Stepwise swaps in a minibinder against ribosomal protein eL18

The target was large ribosomal subunit protein eL18 from a Candidatus Bathyarchaeota archaeon.

Target sequence: MLVKKTNPQLIELVKILQKASRKNCAPIWSAILQSLLKPRKHMARVNVGRIARVTRGGDTVAVPGKVLGSGKINHQITVAALGFSSTAVKRITSTGGRCITIGKLLEENPRGNHVKIIR

Starting binder, the first incumbent: SEEEAKARFERIKAAFKELVERKAEENGYSEEEEAGFLDMEEYFEEVEQEGDYPDDIDLSEFLNDENLEELLAILNQ

Predicted structure:
């Protein structure tokens, strides 16, 4: 009942995040999950410029939504999101950063240490 | 209703196309404006592919204040 979506990839991500939150005693995955359970029309859309203002080089960020390409970013970051605009990918990777999925972030950092959530 | 949401979406899309044409004919547009325009085009394509038309659209994430004002003026013609 919590998820009405028919997108099987999102349903699987929800299950993975629920399990990870409990298994790793890592409330960050529960916080990300809570944002993802909002109706799709309320999903976050966050521009790279906004991400840049609250991050420094080497930071890791989770966006429970889509990352857009407006603004400037001059430092390397790792961004995990549900999606990225083509402009966002170009600007993030041009500084040596990475655009990954939230599932990949979980694989690489199961405890969620030093991950900022931006929405 | 879904019919109303789709009609509103199509009006906004048409107004956006007119806005971009006006900017290109006048003085062109900046690299920053272009980023927002491209992101907005991708957003429209995503909505059309999914067929899930939103009840409202927050365009301030794509357009600066000047362009948003001009878009709204086109919509109110």
């Amino acid at each position: 009942m919590l998820v009405k979506k028919t997108n099987p990839q999102l349903i699987e991500l929800v299950k993975i995040l629920q399990k990870a939150s409990r298994k790793n005693c890592a409330p960050i995955w529960s916080a990300i999950l809570q944002s993802l359970l909002k109706p799709r029309k309320h999903m976050a859309r966050v521009n790279v410029g906004r991400i840049a203002r609250v991050t420094r080089g080497g930071d890791t960020v989770a966006v429970p939504g889509k990352v857009l390409g407006s603004g400037k970013i001059n430092h390397q970051i790792t961004v995990a999101a549900l999606g990225f605009s083509s402009t966002a990918v170009k600007r993030i990777t041009s500084t040596g950063g990475r655009c990954i999925t939230i599932g990949k972030l979980l694989e690489e950092n199961p405890r969620g240490n030093h991950v900022k959530i931006i929405r | 209703s879904e019919e109303e949401a789709k009609a509103r979406f199509e009006r906004i899309k048409a107004a956006f196309k007119e806005l971009v044409e006006r900017k290109a004919e006048e003085n062109g547009y900046s690299e920053e404006e272009e980023a927002g325009f491209l992101d907005m085009e991708e957003y429209f394509e995503e909505v059309e592919q999914e067929g899930d038309y939103p009840d409202d659209i927050d365009l301030s994430e794509f357009l600066n204040d000047e362009n948003l004002e001009e878009l709204l003026a086109i919509l109110n013609q």

All structures and binding outcomes below were computed, and none was measured experimentally.

Step 1. Aspartate in place of binder Glu61, when compared with the incumbent, produced tighter predicted binding. Both acids formed a salt bridge with target Arg45 and, through their backbone, a hydrogen bond to target Asn47. The gains came nearby in the same binder loop, where the Asp58 backbone now hydrogen-bonded to Arg45 and Phe62 packed against it. The shorter side chain may have drawn the loop closer to this target strand. The swap was kept.

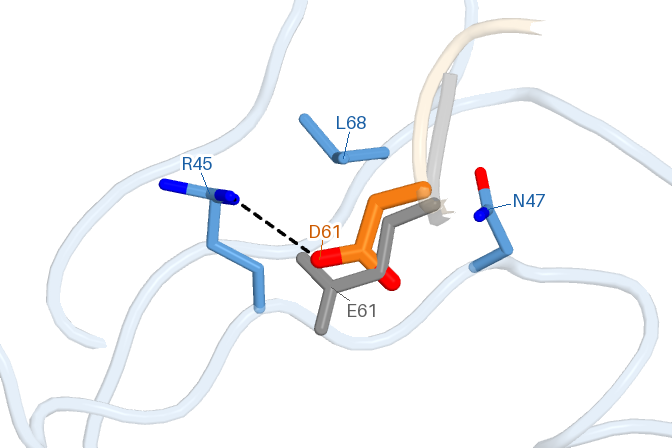
Aspartate (orange) in place of binder Glu61 (gray), with target Arg45, Asn47 and Leu68 (blue). The close-ups each come from a single predicted structure, whose polar contacts are dashed; the text follows the consensus of the predictions, so the two can differ.

Step 2. In the presence of histidine in place of Glu42 and leucine in place of Asp61, predicted binding appeared greatly diminished. The variant could not be placed on the target with confidence. Glu42, in the binder's second helix, had rested against target Ser85 and hydrogen-bonded to both the side chain and backbone of Ser86. Histidine is a poor mimic of a carboxylate, and leucine cannot form a salt bridge with Arg45, so either swap could have been responsible. Both were dropped.

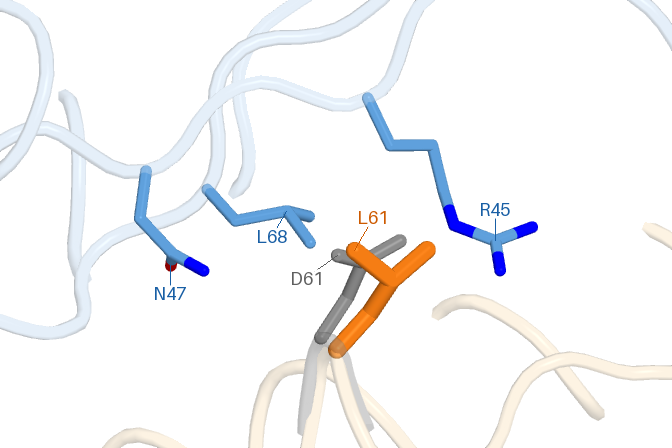
Leucine in place of Asp61, overlaid on the incumbent's pose, with target Arg45, Asn47 and Leu68.

Step 3. Alanine in place of Glu3 was assessed with aspartate in place of Glu50, and the computed verdict was neutral. Position 3, in the first helix, made no lasting target contact in either form. At position 50, in the second helix, aspartate preserved the salt bridge with target Arg40, suggesting that either length of acid could reach it. The incumbent stood.

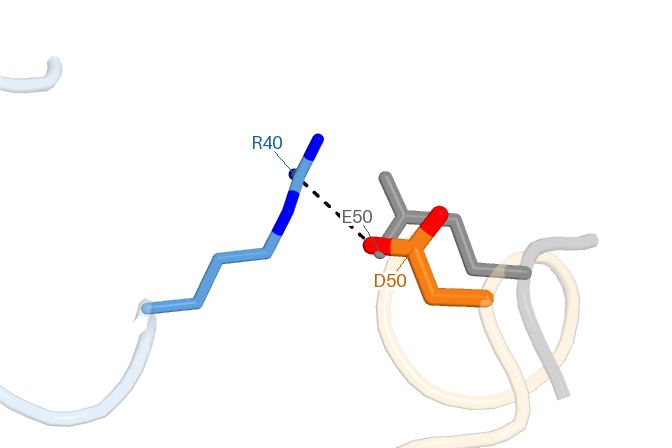
Aspartate in place of Glu50, with target Arg40.

Step 4. With lysine in place of Glu41 and glutamate in place of Asp55, the binder was predicted to hold the target more tightly. Neither position, the first in the second helix and the other in the loop, touched the target consistently in the incumbent or the variant. Elsewhere, binder Asp56 gained a salt bridge with target Lys41, while Glu42 stopped packing against Ser85. The contacts did not clearly explain the gain or assign it to one swap. Both were carried forward.

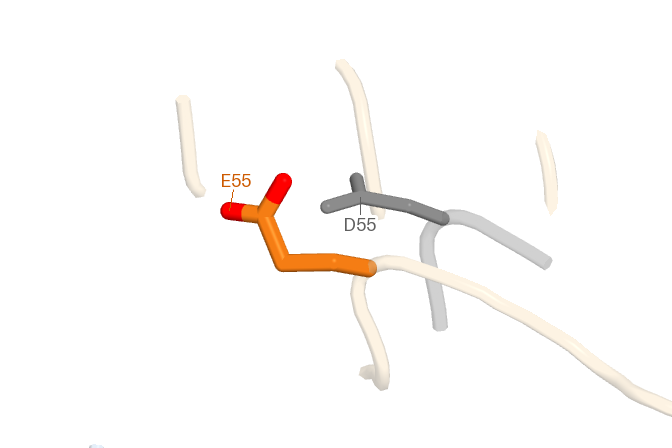
Glutamate in place of Asp55, with no target residue near enough to be drawn.

Step 5. Serine in place of Asp52 and valine in place of Phe62 produced much looser predicted binding than the incumbent. Loop position 52 had no stable contact before or after. Phe62 had lain against target Arg45 and Leu68, whereas valine only grazed them, and the return of Glu42 packing on Ser85 did not compensate. Valine was probably too small to cover both side chains, although the serine's share was not isolated. Neither swap was kept.

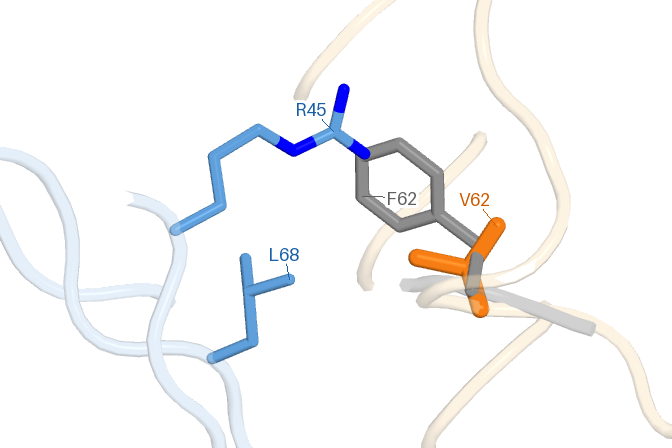
Valine in place of Phe62, with target Arg45 and Leu68.

Step 6. In the presence of lysine in place of Glu42 and leucine in place of Phe62, modelled binding appeared sharply diminished. No reliable binding arrangement emerged. Lysine put a positive hydrogen-bond donor where an acceptor had met target Ser86, and leucine removed the flat ring that had covered Arg45 and Leu68. Either change was a plausible cause, and both were discarded.

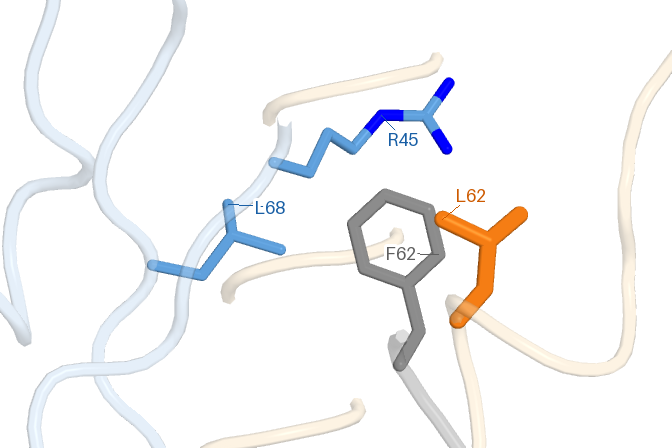
Leucine in place of Phe62, overlaid on the incumbent's pose, with target Arg45 and Leu68.

Step 7. Isoleucine in place of Asp39 was assessed with tyrosine in place of Asp52, and the computed verdict was a large loss. The variant's position on the target was left uncertain. Asp39, in the second helix, had packed against target Leu68 and hydrogen-bonded to Ser85 and the backbone of Gly69, while Asp52 had held no regular contact. Isoleucine has no polar side-chain atoms to satisfy those partners, which made it the likelier cause. The incumbent remained.

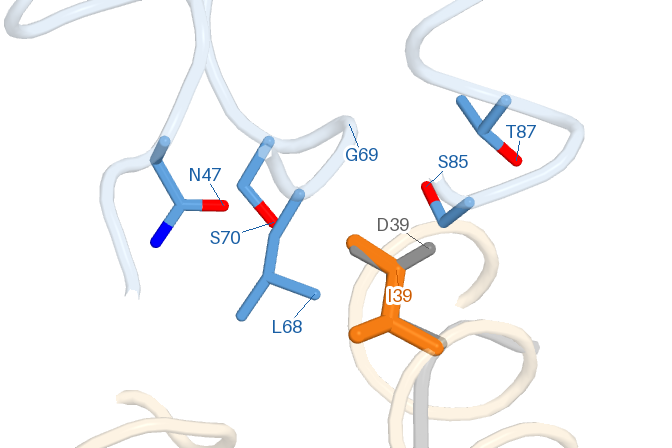
Isoleucine in place of Asp39, overlaid on the incumbent's pose, with target residues including Leu68, Gly69, Ser85 and Thr87.

Step 8. With valine in place of Asp39 and tryptophan in place of Asp52, the binder was predicted to hold the target far more loosely. Again the complex could not be modelled confidently. Valine is close to aspartate in size, so the result was consistent with a need for hydrogen bonds to Gly69 and Ser85. However, both variants at position 39 also carried an aromatic residue at 52, whose effect could not be separated. The pair was dropped.

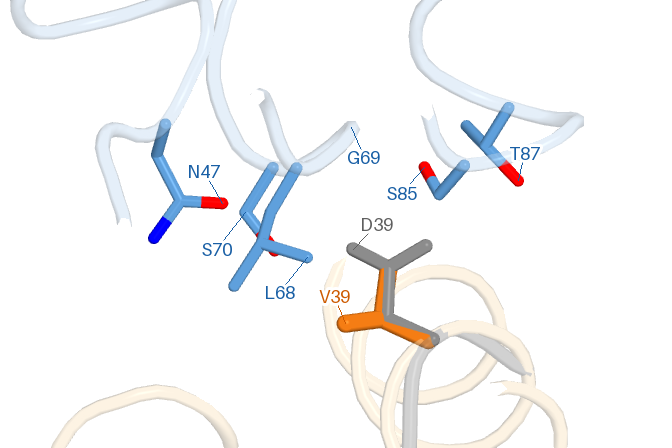
Valine in place of Asp39, overlaid on the incumbent's pose, with target residues including Leu68, Gly69, Ser85 and Thr87.

Step 9. Serine in place of Glu46 and glutamine in place of Asp61 produced much looser predicted binding than the incumbent. Position 46, in the second helix, lost its salt bridge with target Lys66. Gln61 still packed on Arg45, kept the backbone bond to Asn47 and hydrogen-bonded to the Arg45 backbone, but formed no salt bridge. Binder Asp58 and Phe62 also let go of Arg45, and Asp56 of target Lys41. Neutral polar groups apparently could not substitute for charge at one or both sites. The incumbent stood.

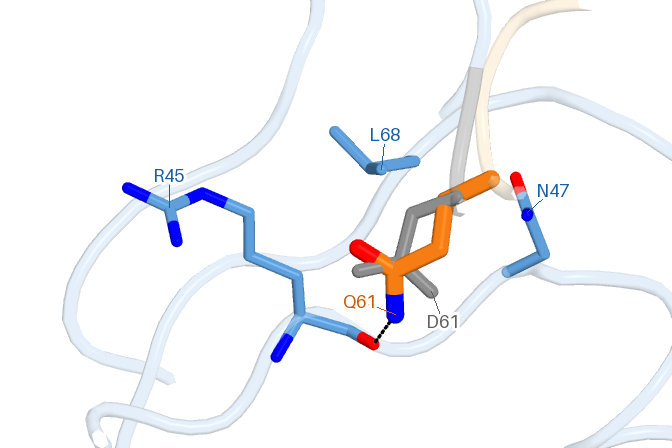
Glutamine in place of Asp61, with target Arg45, Asn47 and Leu68.

Step 10. In the presence of alanine in place of Glu3, this time alone, predicted binding appeared unaffected. Neither residue engaged the target from the first helix, so this charge seemed dispensable. The swap was not adopted.

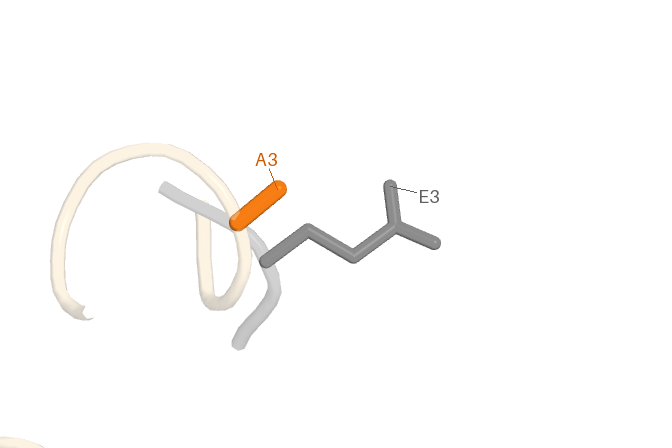
Alanine in place of Glu3, with no target residue within drawing range.

Step 11. Leucine in place of Glu42 was assessed with tyrosine in place of Asp58, and the computed verdict was a large loss. No dependable pose was found. Leucine could not reproduce the hydrogen bonds from Glu42 to target Ser86. Asp58 had bonded to Arg45 through its backbone, which tyrosine could do in principle, although a bulky ring might have displaced the loop. Both swaps were set aside.

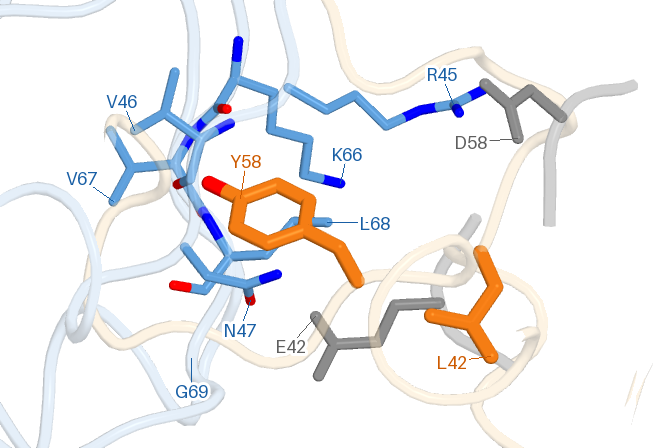
Tyrosine in place of Asp58 and leucine in place of Glu42, overlaid on the incumbent's pose, with target residues including Arg45, Asn47, Lys66 and Leu68.

Step 12. With valine in place of Ala35 and tyrosine in place of Leu59, the binder was predicted to hold the target more tightly. Ala35, in the second helix, had only brushed target Gly69, Ser70, Thr87 and Arg91, whereas valine packed against Gly69 and Thr87. Thr87 also gained packing from binder Leu38 and a hydrogen bond from Asp39, though Asp56 lost its salt bridge with target Lys41. Loop position 59 had no persistent contact in either form. Valine plausibly filled a small gap, but a contribution from tyrosine was not excluded. Both entered the incumbent.

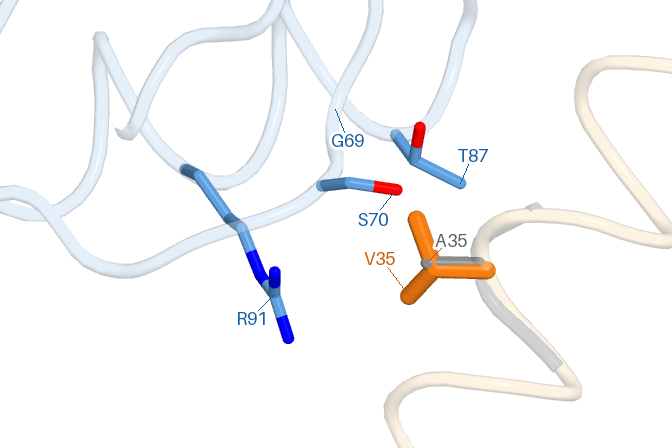
Valine in place of Ala35, with target Gly69, Ser70, Thr87 and Arg91.

Step 13. Glutamine in place of Glu42 and glutamate in place of Asp56 produced much looser predicted binding than the incumbent. Glu42 had packed on target Ser86 and hydrogen-bonded to its side chain and backbone, but Gln42 scarcely reached Ser85 or Ser86. Loop position 56 lost only a marginal contact with target Lys41. Because glutamine nearly matches glutamate in shape, the result suggested a need for the carboxylate itself. Neither swap was retained.

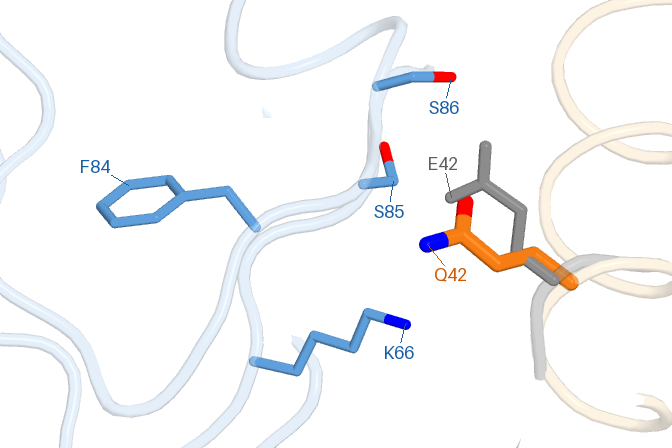
Glutamine in place of Glu42, with target Lys66, Phe84, Ser85 and Ser86.

Step 14. In the presence of histidine in place of Glu42 and tyrosine in place of Glu46, modelled binding appeared greatly diminished. The variant had no trustworthy placement. The swaps removed the acids that had met target Ser86 and Lys66 from successive turns of one helix, and neither ring offered a negative charge in return. The incumbent was unchanged.

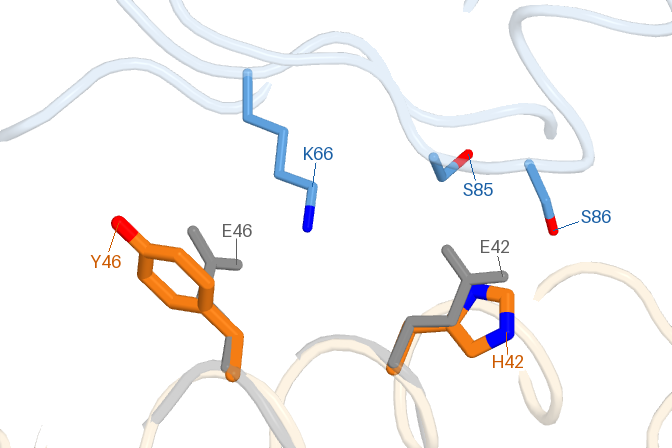
Tyrosine in place of Glu46 and histidine in place of Glu42, overlaid on the incumbent's pose, with target Lys66, Ser85 and Ser86.

Step 15. Alanine in place of Val35 was assessed with glutamate in place of Asp58, and the computed verdict was a loss. Alanine again only skimmed the patch around target Gly69 and Thr87, and the Leu38 and Asp39 contacts with Thr87 disappeared. Glu58 lost the backbone bond to Arg45, and Phe62 its packing there. New packing and a backbone hydrogen bond from binder Glu50 to target Lys4 did not make up the difference. This supported a role for valine without isolating it. Both swaps were dropped.

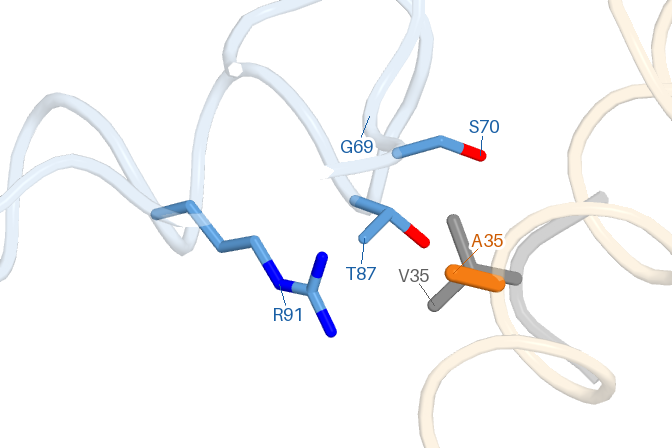
Alanine in place of Val35, with target Gly69, Ser70, Thr87 and Arg91.

Step 16. With glutamate in place of Asp56 and leucine in place of Phe62, the binder was predicted to hold the target more loosely. Position 56 again lost its faint contact with target Lys41. Leucine still packed on Leu68, now joined by Asp61, but not on Arg45, and Leu38 and Asp39 released Thr87. Leucine thus seemed to do only part of the ring's job. The loss was milder than in steps 6 and 13, each of which shared one of these swaps, pointing to Glu42 replacement as a major cost there. The incumbent stood.

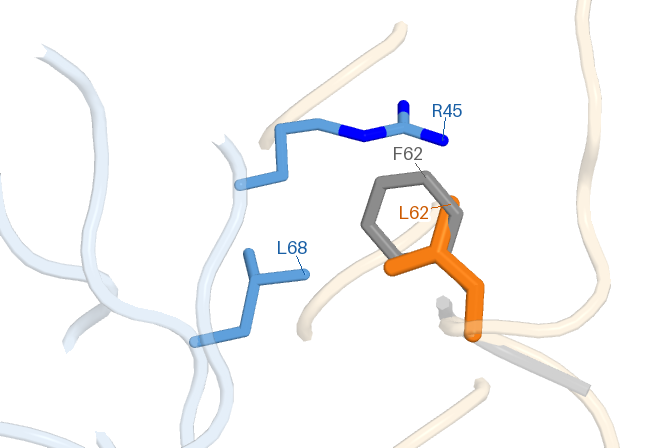
Leucine in place of Phe62, with target Arg45 and Leu68.

Step 17. Tyrosine in place of Val35 and glutamine in place of Asp58 produced much looser predicted binding than the incumbent. Tyrosine packed on target Thr87 and Arg91 and hydrogen-bonded to Lys90, but no longer packed on Gly69, while Asp39 gained packing on Thr87. In the loop, Gln58 and Phe62 both lost hold of Arg45. The new contacts brought no net benefit, perhaps because the ring was too large for the site or because the loop had loosened. Neither swap was kept.

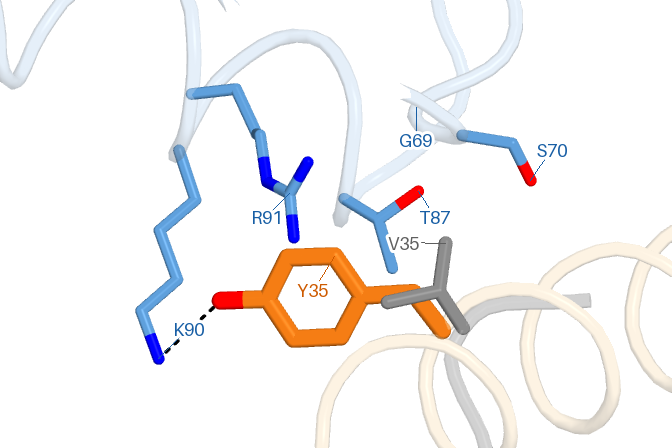
Tyrosine in place of Val35, with target Gly69, Ser70, Thr87, Lys90 and Arg91.

Step 18. In the presence of aspartate in place of Asn67, predicted binding appeared unaffected. This position in the binder's third helix made no sustained target contact in either form, so the added charge presumably had no partner. The swap was not adopted.

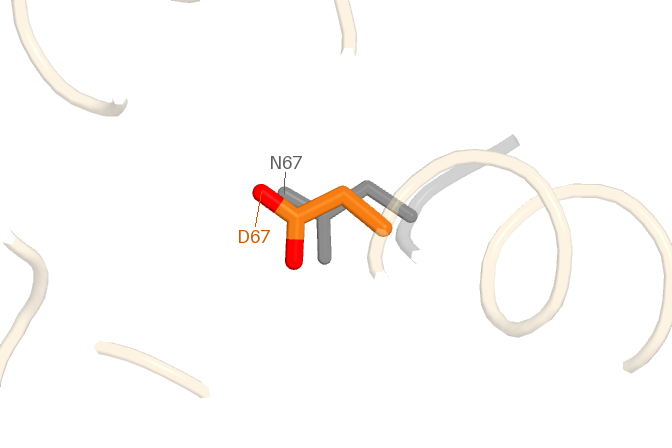
Aspartate in place of Asn67, with no target residue close enough to be drawn.

The best design overall was the incumbent from step 12, carrying Val35, Lys41, Glu55, Tyr59 and Asp61. Its interface was modelled with confidence, and it was predicted to bind far better than the starting binder.

Final sequence: SEEEAKARFERIKAAFKELVERKAEENGYSEEEEVGFLDMKEYFEEVEQEGDYPEDIDYSDFLNDENLEELLAILNQ

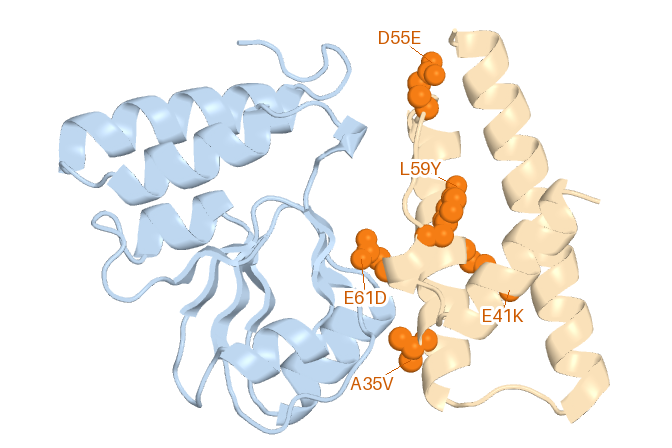
The final complex, with the target in pale blue, the binder in pale orange and side chains differing from the start as orange spheres.

The predictions favored a binder that met this target with well-placed acids and a few fitted hydrophobic groups. On the second helix, they favored Asp39 bonding to target Gly69, Ser85 and Thr87, Glu42 bonding to Ser86, and Glu46 pairing with Lys66. A small branched residue, Val35, suited the patch at Gly69 and Thr87. Glu32, which engaged Gly71 and Arg91, and Leu38, which packed on Thr87, also contributed contacts but were never varied. In the loop, the predictions favored a short acid at 61 for Arg45, aspartate at 58 with its backbone bonded to Arg45, and an aromatic ring at 62 spanning Arg45 and Leu68. Asp52 paired with Arg40 in the final model.

The predictions disfavored removing the acids at 39, 42, 46 or 61, lengthening 58, shrinking 62, and using alanine or tyrosine at 35, although all of this evidence came from paired swaps. The single charge changes at positions 3 and 67, away from the interface, made no appreciable predicted difference.